# Fitting a nanobody to a helix and its neighboring loops

The nanobody in this study covered one face of a helix on the bacterial UPF0102 protein A2278_06070, together with nearby strands and loops. The surface mixed hydrophobic side chains with charged ones.

Target sequence: MPDTRGVGGLGEKIASDFLKKSGYRVIEKNFRSRYGEIDIIALDGQDIVFVEVKLRNNLSFGSGREAVSPAKQLRIIKSAVDYIKKKSLEGRNVRFDVIEVCGRRDTVEHIKSAFGSSRLYTL

Starting nanobody (VHH): QVQLVESGGGLVQSGDSLRLSCTASGRPFSLFIMGWYRQAPGKRRELVADIFNADDTDYADSVKGRFTISRDNTKDTVYLQMNSLKPEDTAVYYCNAFDIRAGRFYWGKGTQVTVSS

The predicted pose of the binder on its target:
């Protein structure tokens, strides 16, 4: 039985299993830094991928999908850079992904390169 | 292509101050998380300081209270103010940038700092 902790534990297991089935190597879960927490860290070939897992119970009316806030994105980026520096992984390309887990539809959506296209980091 | 050019190194005496500069080019500077590393002879390269923005900096324990990292986005430049220098601070100092958009790290060629007693 998976050992789930906190609200997102089941979703993180589902996302981790999805990534493994997709050919990723999951190397760490629930990494904590002084800046925040990263849900999943994985390798996709030479890329190191930092994954935020989001749970969705239901689609709301309209087509909008709730994005990871700019503030949370920055905390994830800071935590990822901290991890990379501590592990001396600066030679790898870095990617930030979102996996959405929809329990009511039993679906997983993997959004690659979900961060880094926003001008919000240029403050 | 991204280039990082360090300057301001040199030979100083214990207790002196130096200011290192690193100017970036090739991509928008405001997308860079900047840092300084150093490598002393026979030792591994170590993080000295990094800066995300003016309110968000971090330092190695060995330099806290003596070194200050800052950035000027209008000049595409990051600085390291090094006060109360000690012989143990002798190293090659490397500028480092993480380009958030590209997901890549870039390194300067380094500048020598030598602190004599």
């Amino acid at each position: 039985m998976p050992d789930t902790r906190g609200v997102g534990g089941l979703g993180e297991k589902i996302a981790s299993d999805f990534l493994k089935k997709s050919g990723y190597r999951v190397i760490e879960k629930n990494f904590r830094s002084r800046y925040g927490e990263i849900d999943i860290i994985a390798l996709d070939g030479q890329d190191i991928v930092f994954v935020e897992v989001k749970l969705r119970n239901n689609l709301s009316f309209g087509s909008g999908r709730e994005a990871v806030s700019p503030a949370k994105q920055l905390r994830i980026i800071k935590s990822a850079v901290d991890y990379i520096k501590k592990k001396s992984l600066e030679g790898r390309n870095v990617r930030f992904d979102v996996i959405e887990v929809c329990g009511r539809r039993d679906t997983v959506e993997h959004i690659k390169s979900a961060f880094g296209s926003s001008r919000l980091y240029t403050l | 292509q991204v280039q990082l050019v360090e300057s301001g190194g040199g030979l100083v005496q214990s207790g002196d101050s130096l200011r290192l500069s690193c100017t970036a080019s090739g991509r928008p500077f405001s997308l860079f998380i900047m840092g300084w590393y150093r490598q002393a002879p026979g030792k591994r390269r170590e993080l000295v300081a990094d800066i995300f923005n003016a309110d968000d900096t971090d330092y190695a324990d060995s330099v806290k209270g003596r070194f200050t990292i800052s950035r000027d986005n209008t000049k595409d430049t990051v600085y390291l103010q090094m006060n109360s220098l000690k012989p143990e601070d002798t190293a090659v100092y490397y500028c480092n940038a993480f380009d958030i958009r590209a997901g890549r790290f870039y390194w300067g060629k380094g500048t020598q700092v030598t602190v004599s007693s």

Residues are numbered sequentially along each chain, without an antibody numbering scheme. Every structure and binding effect described here was computed, and however believable, none was measured.

At the start, the binder's CDR2 met the target's R34, K78 and K85, mostly through aspartates. CDR3 lay over the target's I77, V81, I84 and V94, while the binder's framework residues Y37 and W107 reached the target's E90. Each candidate carried one change and was compared with the working design, the best found up to that point.

## The CDR3 tip and CDR2

The first candidate, G103D in CDR3, was predicted to be very harmful. The binder's glycine had shared a backbone hydrogen bond with the target's V94, but with aspartate no reliable binding arrangement emerged. A carboxylate is costly to remove from water, and the hydrophobic surroundings probably offered it little in return.

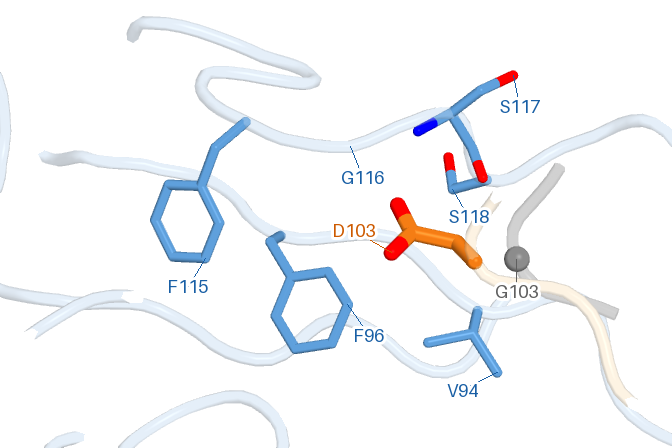
G103D near the target's V94, F96 and F115, with the old side chain in gray, the new one in orange and target residues in blue. These views use one predicted model apiece and draw its polar contacts as dashes; the text follows the consensus of the predictions, so the two can differ.

F52L, in CDR2, was predicted to diminish binding sharply. The binder's phenylalanine had rested against the target's K78, whereas the leucine version could not be placed with confidence. Lysine has a long hydrocarbon stem, which a flat ring may cover better than a shorter, branched side chain.

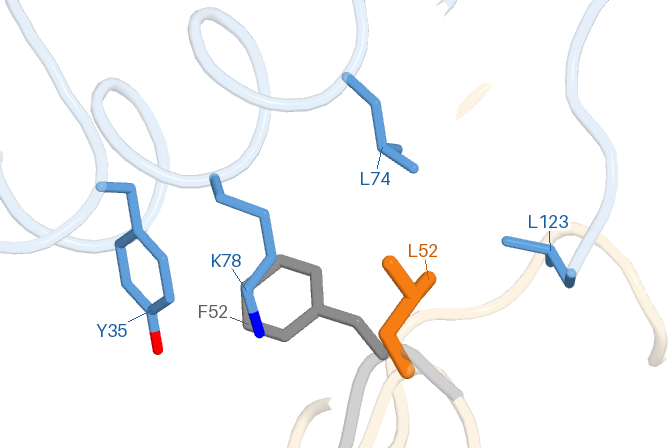
F52L beside the target's Y35, L74 and K78.

F52Y was predicted to boost binding, and it became the working design. Tyrosine kept the contact with the target's K78 and also touched Y35 and V81, suggesting that the site suited a ring with a polar tip. Elsewhere, the binder's I33 met the target's V81, its Y37 packed against E90, and its D56 gained a hydrogen bond to Y35. The binder's R104 lost its hydrogen bond to the target's N93, and its F105 left V81.

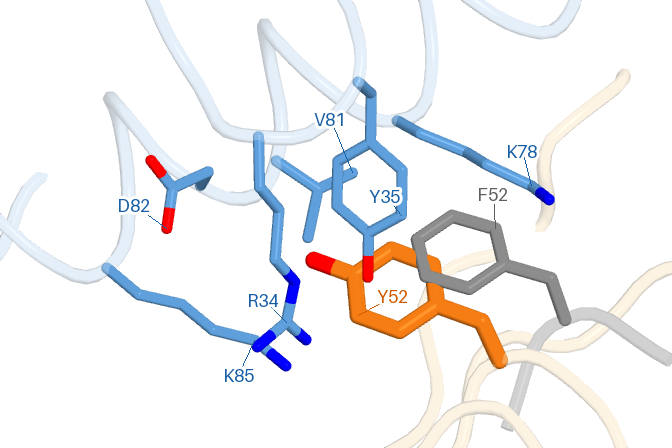
F52Y among the target's Y35, K78, V81 and D82.

Further along CDR2, D56Y was predicted to be strongly harmful. In the working design, this aspartate formed a salt bridge with the target's R34 and both touched and hydrogen-bonded to the target's Y35. The tyrosine candidate gave no dependable model of the complex, plausibly because a bulky, neutral ring could not replace the charge pairing.

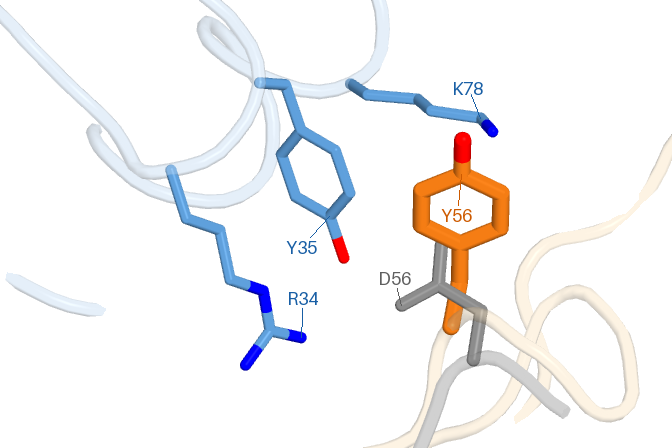
D56Y overlaid on the earlier design's pose, near the target's R34, Y35 and K78.

## CDR1 and the flanks of CDR3

I33Y, in CDR1, was predicted to diminish binding. Isoleucine had touched the target's V81; tyrosine reached K78 as well, but the binder shifted. Its Y37 moved from the target's E90 to K85, its Y52 met L74, and its D58 hydrogen-bonded to Y35, while its D50 lost the salt bridge to K85. Making room for the ring apparently cost more than the new contacts returned.

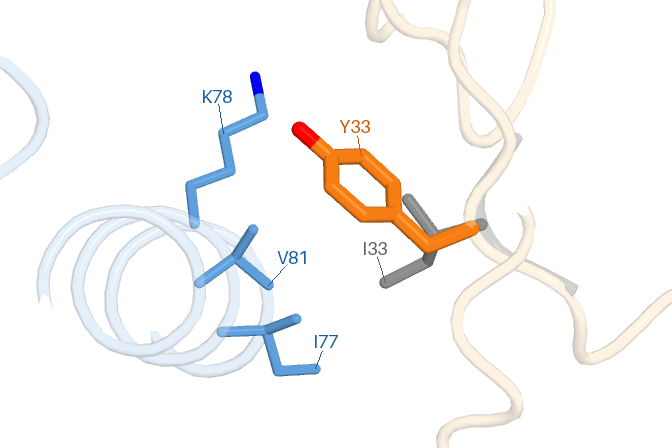
I33Y by the target's I77, K78 and V81, with the old binder laid onto the new pose.

The prediction for F105K, in CDR3, was a steep drop in binding. The binder's phenylalanine had lain against the target's I84 and E90, and with lysine the binder found no convincing position. A positive charge near a glutamate can look attractive, but the ring's packing probably mattered more.

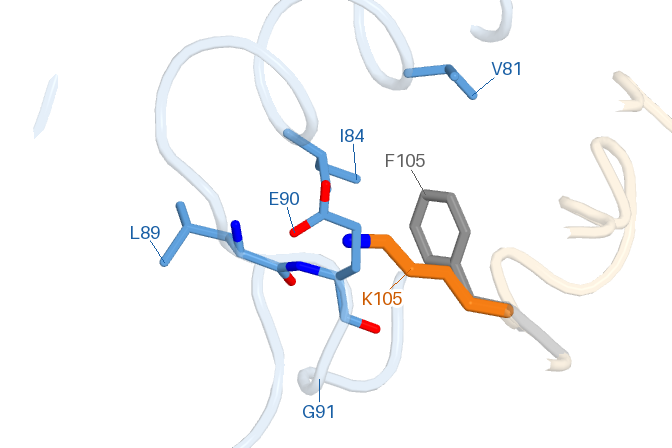
F105K overlaid on the earlier design's pose, near the target's I84, L89 and E90.

F105R was also predicted to be very harmful. Arginine has a flat end that can sometimes stand in for a ring, yet this candidate had no trustworthy placement either. The charged group seemed a poor substitute for phenylalanine against the target's I84 and E90.

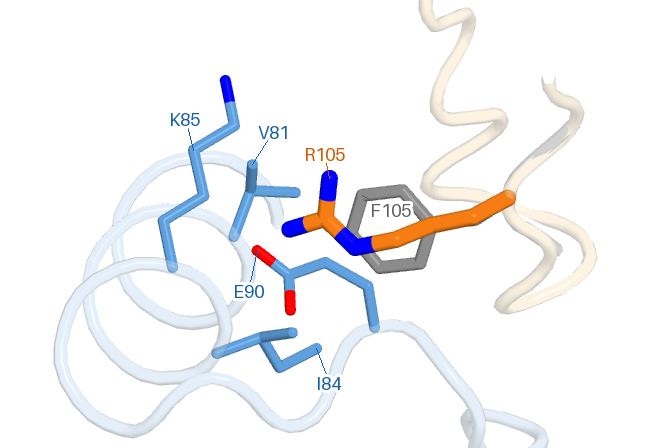
F105R overlaid on the earlier design's pose, near the target's I84, K85 and E90.

F98W, earlier in the same loop, was predicted to diminish binding greatly. The binder's F98 had packed against the target's V81 and V94, and with tryptophan the complex could not be modelled reliably. The larger ring system may not have fitted the space between helix and strand.

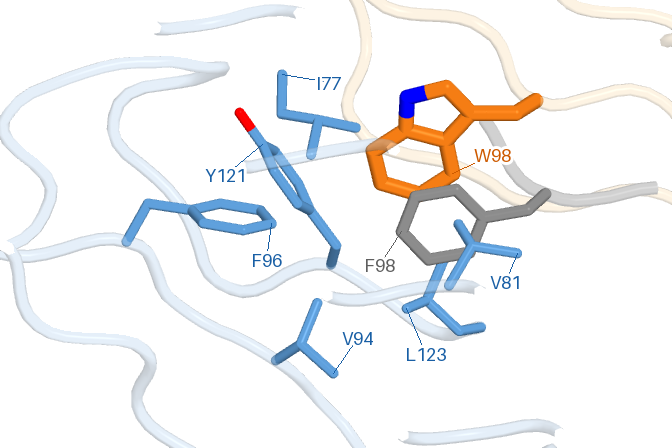
F98W among the target's I77, V81, V94 and F96.

## CDR3 and the hydrophobic patch

G103L was predicted to be helpful, and it joined F52Y in the working design. By this stage the binder's glycine only grazed the target's V94. Leucine reached the target's I77, F96 and G116, although the binder's Y52 lost touch with V81. Together with the aspartate result, this suggested room for a side chain here, provided it could pack without burying a charge.

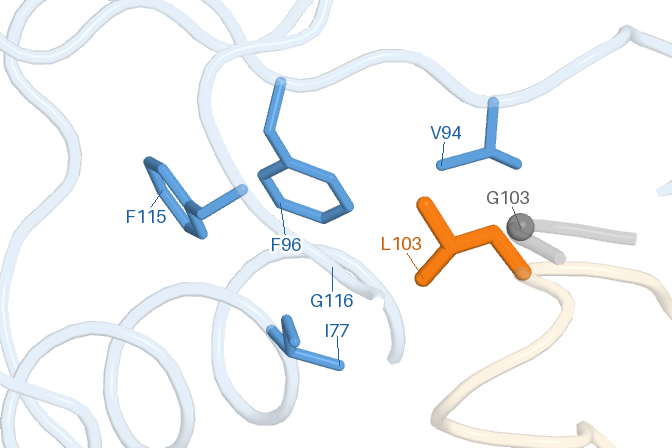
G103L facing the target's I77, F96 and G116.

L103T was predicted to be harmless, with no clear gain or loss, so leucine stayed. Threonine kept the contact with the target's F96 but gave up I77 and G116. An uncharged side chain that reached F96 may therefore have supplied most of the benefit at this position.

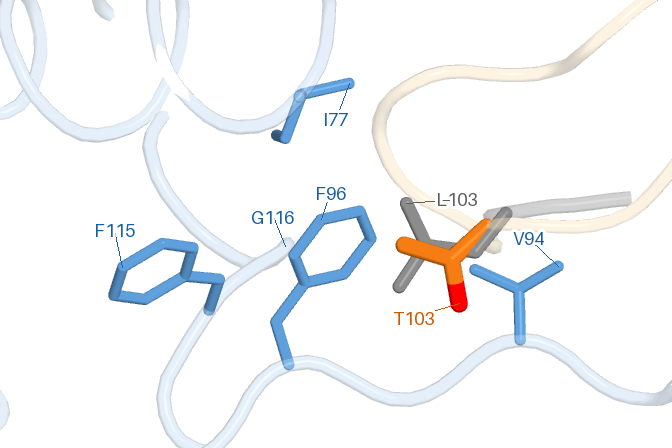
L103T beside the target's I77, V94 and F96.

At the base of CDR3, N96Y was predicted to be highly harmful. Old and new side chains alike only brushed the target's K85, so their own contacts explained little. Elsewhere, the binder's I33, Y52 and I100 lost contact with the target's L123, Y35 and Y121, respectively. The binder's D56 and T57 gained polar contacts with the target's K78 and R34, but its D58 came close to the target's D82, a pairing of like charges. The large ring may have acted indirectly by disturbing its neighbors.

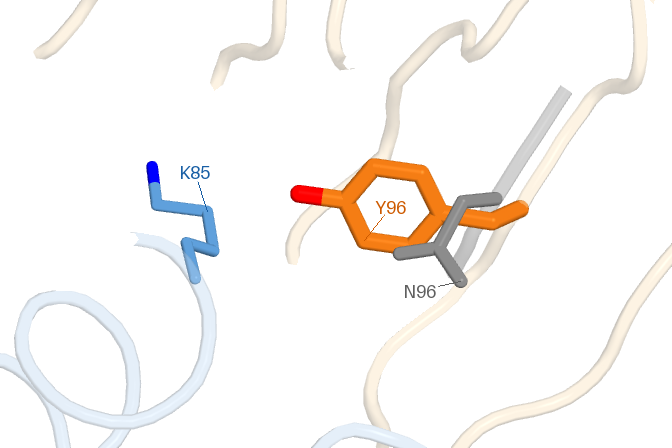
N96Y near the target's K85.

F98L was predicted to cause a large loss of binding. Phenylalanine had been resting on the target's V81, and leucine left the binder without a credible placement. Since both smaller and larger hydrophobic residues had fared badly, the site appeared to depend on phenylalanine's particular shape.

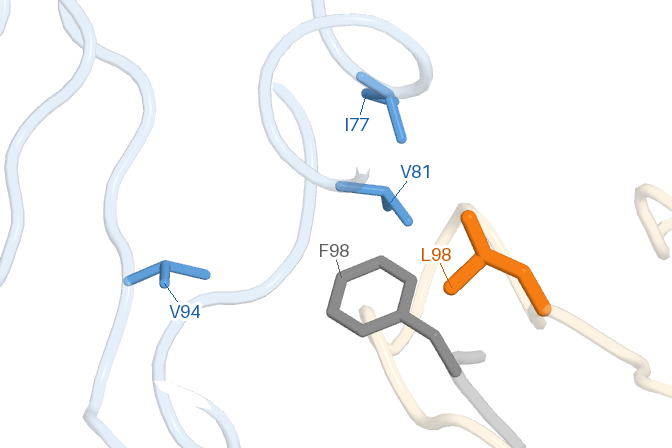
F98L next to the target's I77, V81 and V94.

I100A, also in CDR3, was predicted to diminish binding severely. Isoleucine had nestled among the target's L74, I77, Y121 and L123, whereas alanine made only faint contact with G116 and S117. The binder's I33 also left the target's V81. New contacts from the binder's Y37, D56 and L103, to the target's K85, K78 and V94 respectively, did not compensate. A methyl group was probably too small to fill this hydrophobic hollow.

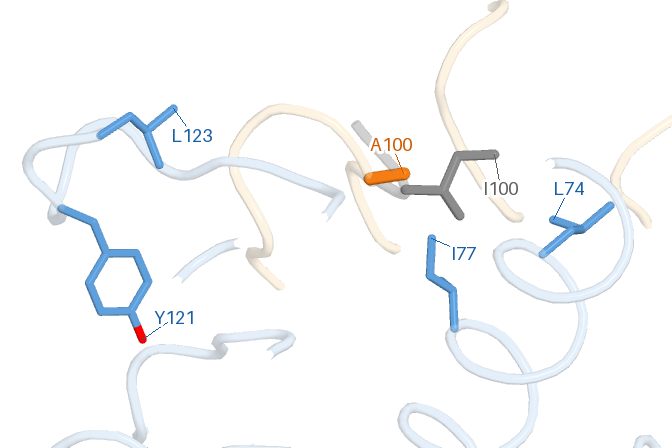
I100A among the target's L74, I77, Y121 and L123.

## Along the target's helix

Tried again with leucine now at position 103, F105R was predicted to be very harmful. It removed the ring that had lain on the target's I84 and E90, and once more no reliable complex emerged. Better packing at the CDR3 tip evidently did not make arginine acceptable here.

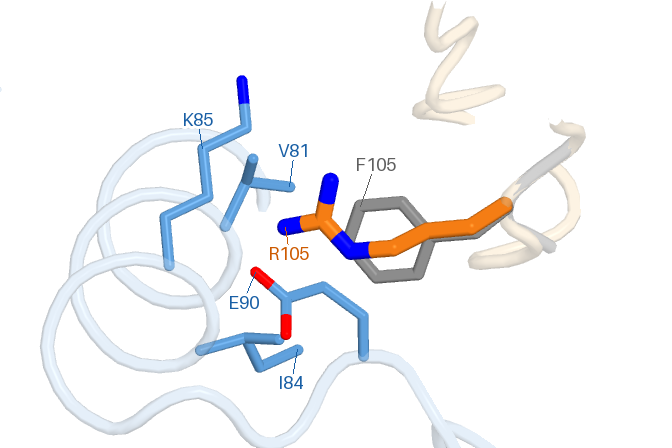
F105R overlaid on the earlier design's pose, by the target's V81, I84 and E90.

I33W was predicted to diminish binding substantially. The binder's isoleucine had touched the target's V81 and L123; tryptophan kept V81 and traded L123 for Y35 and K78. The binder's Y52 and D56 lost their hold on the target's Y35, and D56 switched its salt bridge from R34 to K78. The binder's T57 gained a backbone hydrogen bond to the target's R34, while its D58 approached the like-charged D82. As with tyrosine, a large ring at this position seemed to upset the arrangement of CDR2.

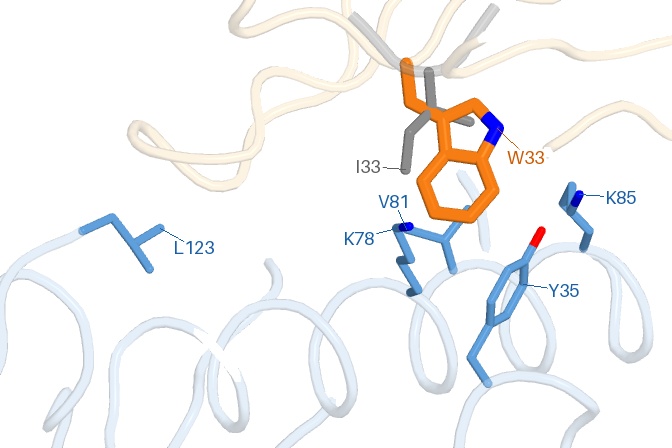
I33W among the target's Y35, K78, V81 and L123.

F105Y added only a hydroxyl group, yet it was predicted to be strongly harmful. Tyrosine preserved the packing against the target's I84 and E90 and even reached V81, so the contacts did not account for the loss. One possibility is that this site disliked any polar tip, which would also fit the lysine and arginine results.

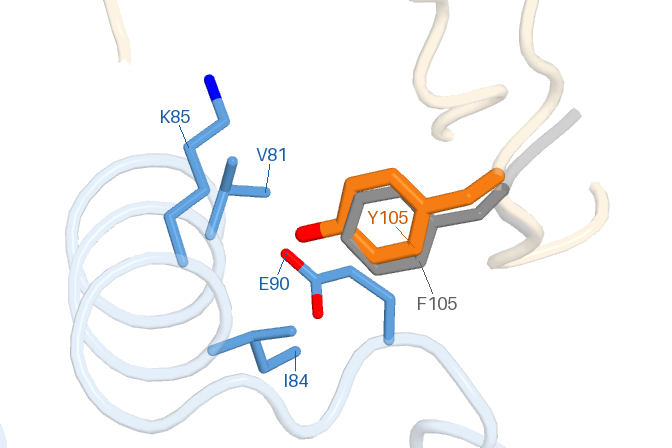
F105Y against the target's V81, I84 and E90.

Y52R, in CDR2, was predicted to diminish binding heavily. The binder's tyrosine had packed against the target's Y35 and K78 and hydrogen-bonded to the backbone of K78. With arginine, no dependable binding arrangement was found. Like leucine, it lacked an aromatic ring, and it also brought positive charge near the target's R34 and K78.

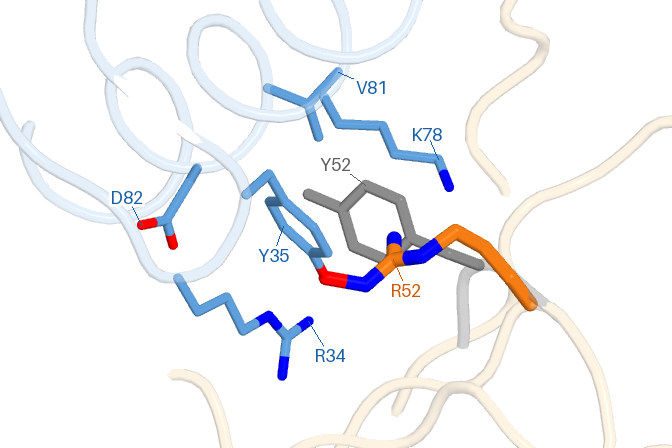
Y52R near the target's R34, Y35 and K78.

## The interface as a whole

The best design carried F52Y and G103L. It was predicted to bind far better than the starting nanobody, and its interface was modelled with confidence.

Final nanobody: QVQLVESGGGLVQSGDSLRLSCTASGRPFSLFIMGWYRQAPGKRRELVADIYNADDTDYADSVKGRFTISRDNTKDTVYLQMNSLKPEDTAVYYCNAFDIRALRFYWGKGTQVTVSS

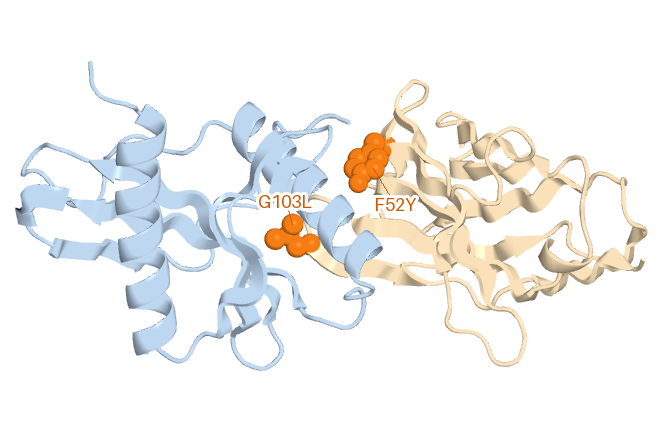
The final complex, with the target in pale blue, the binder in pale orange and the side chains that differ from the start as orange spheres.

Against this target, the predictions favored a closely fitted, largely hydrophobic CDR3. The binder needed phenylalanine at 98 over the target's V81, a side chain with isoleucine's bulk at 100 among L74, I77, Y121 and L123, and phenylalanine at 105 against I84 and E90. At binder position 103, either leucine or threonine served to reach the target's F96.

In CDR2, the predictions favored an aromatic ring at 52, preferably tyrosine, against the target's Y35 and K78, and aspartate at 56 facing R34. The binder's D50 and D58 also formed modelled salt bridges, with the target's K85 and R34, though neither was changed to test its worth. The same was true of the framework contacts from the binder's Y37 and W107 to the target's E90.

The changes to avoid, by these predictions, were large rings at binder positions 33, 56 and 96, charged residues at 52, 103 and 105, a hydroxyl on the ring at 105, shrinking 100, and resizing 98 in either direction. Added contacts were favored only when the surrounding packing and charge pairs largely survived.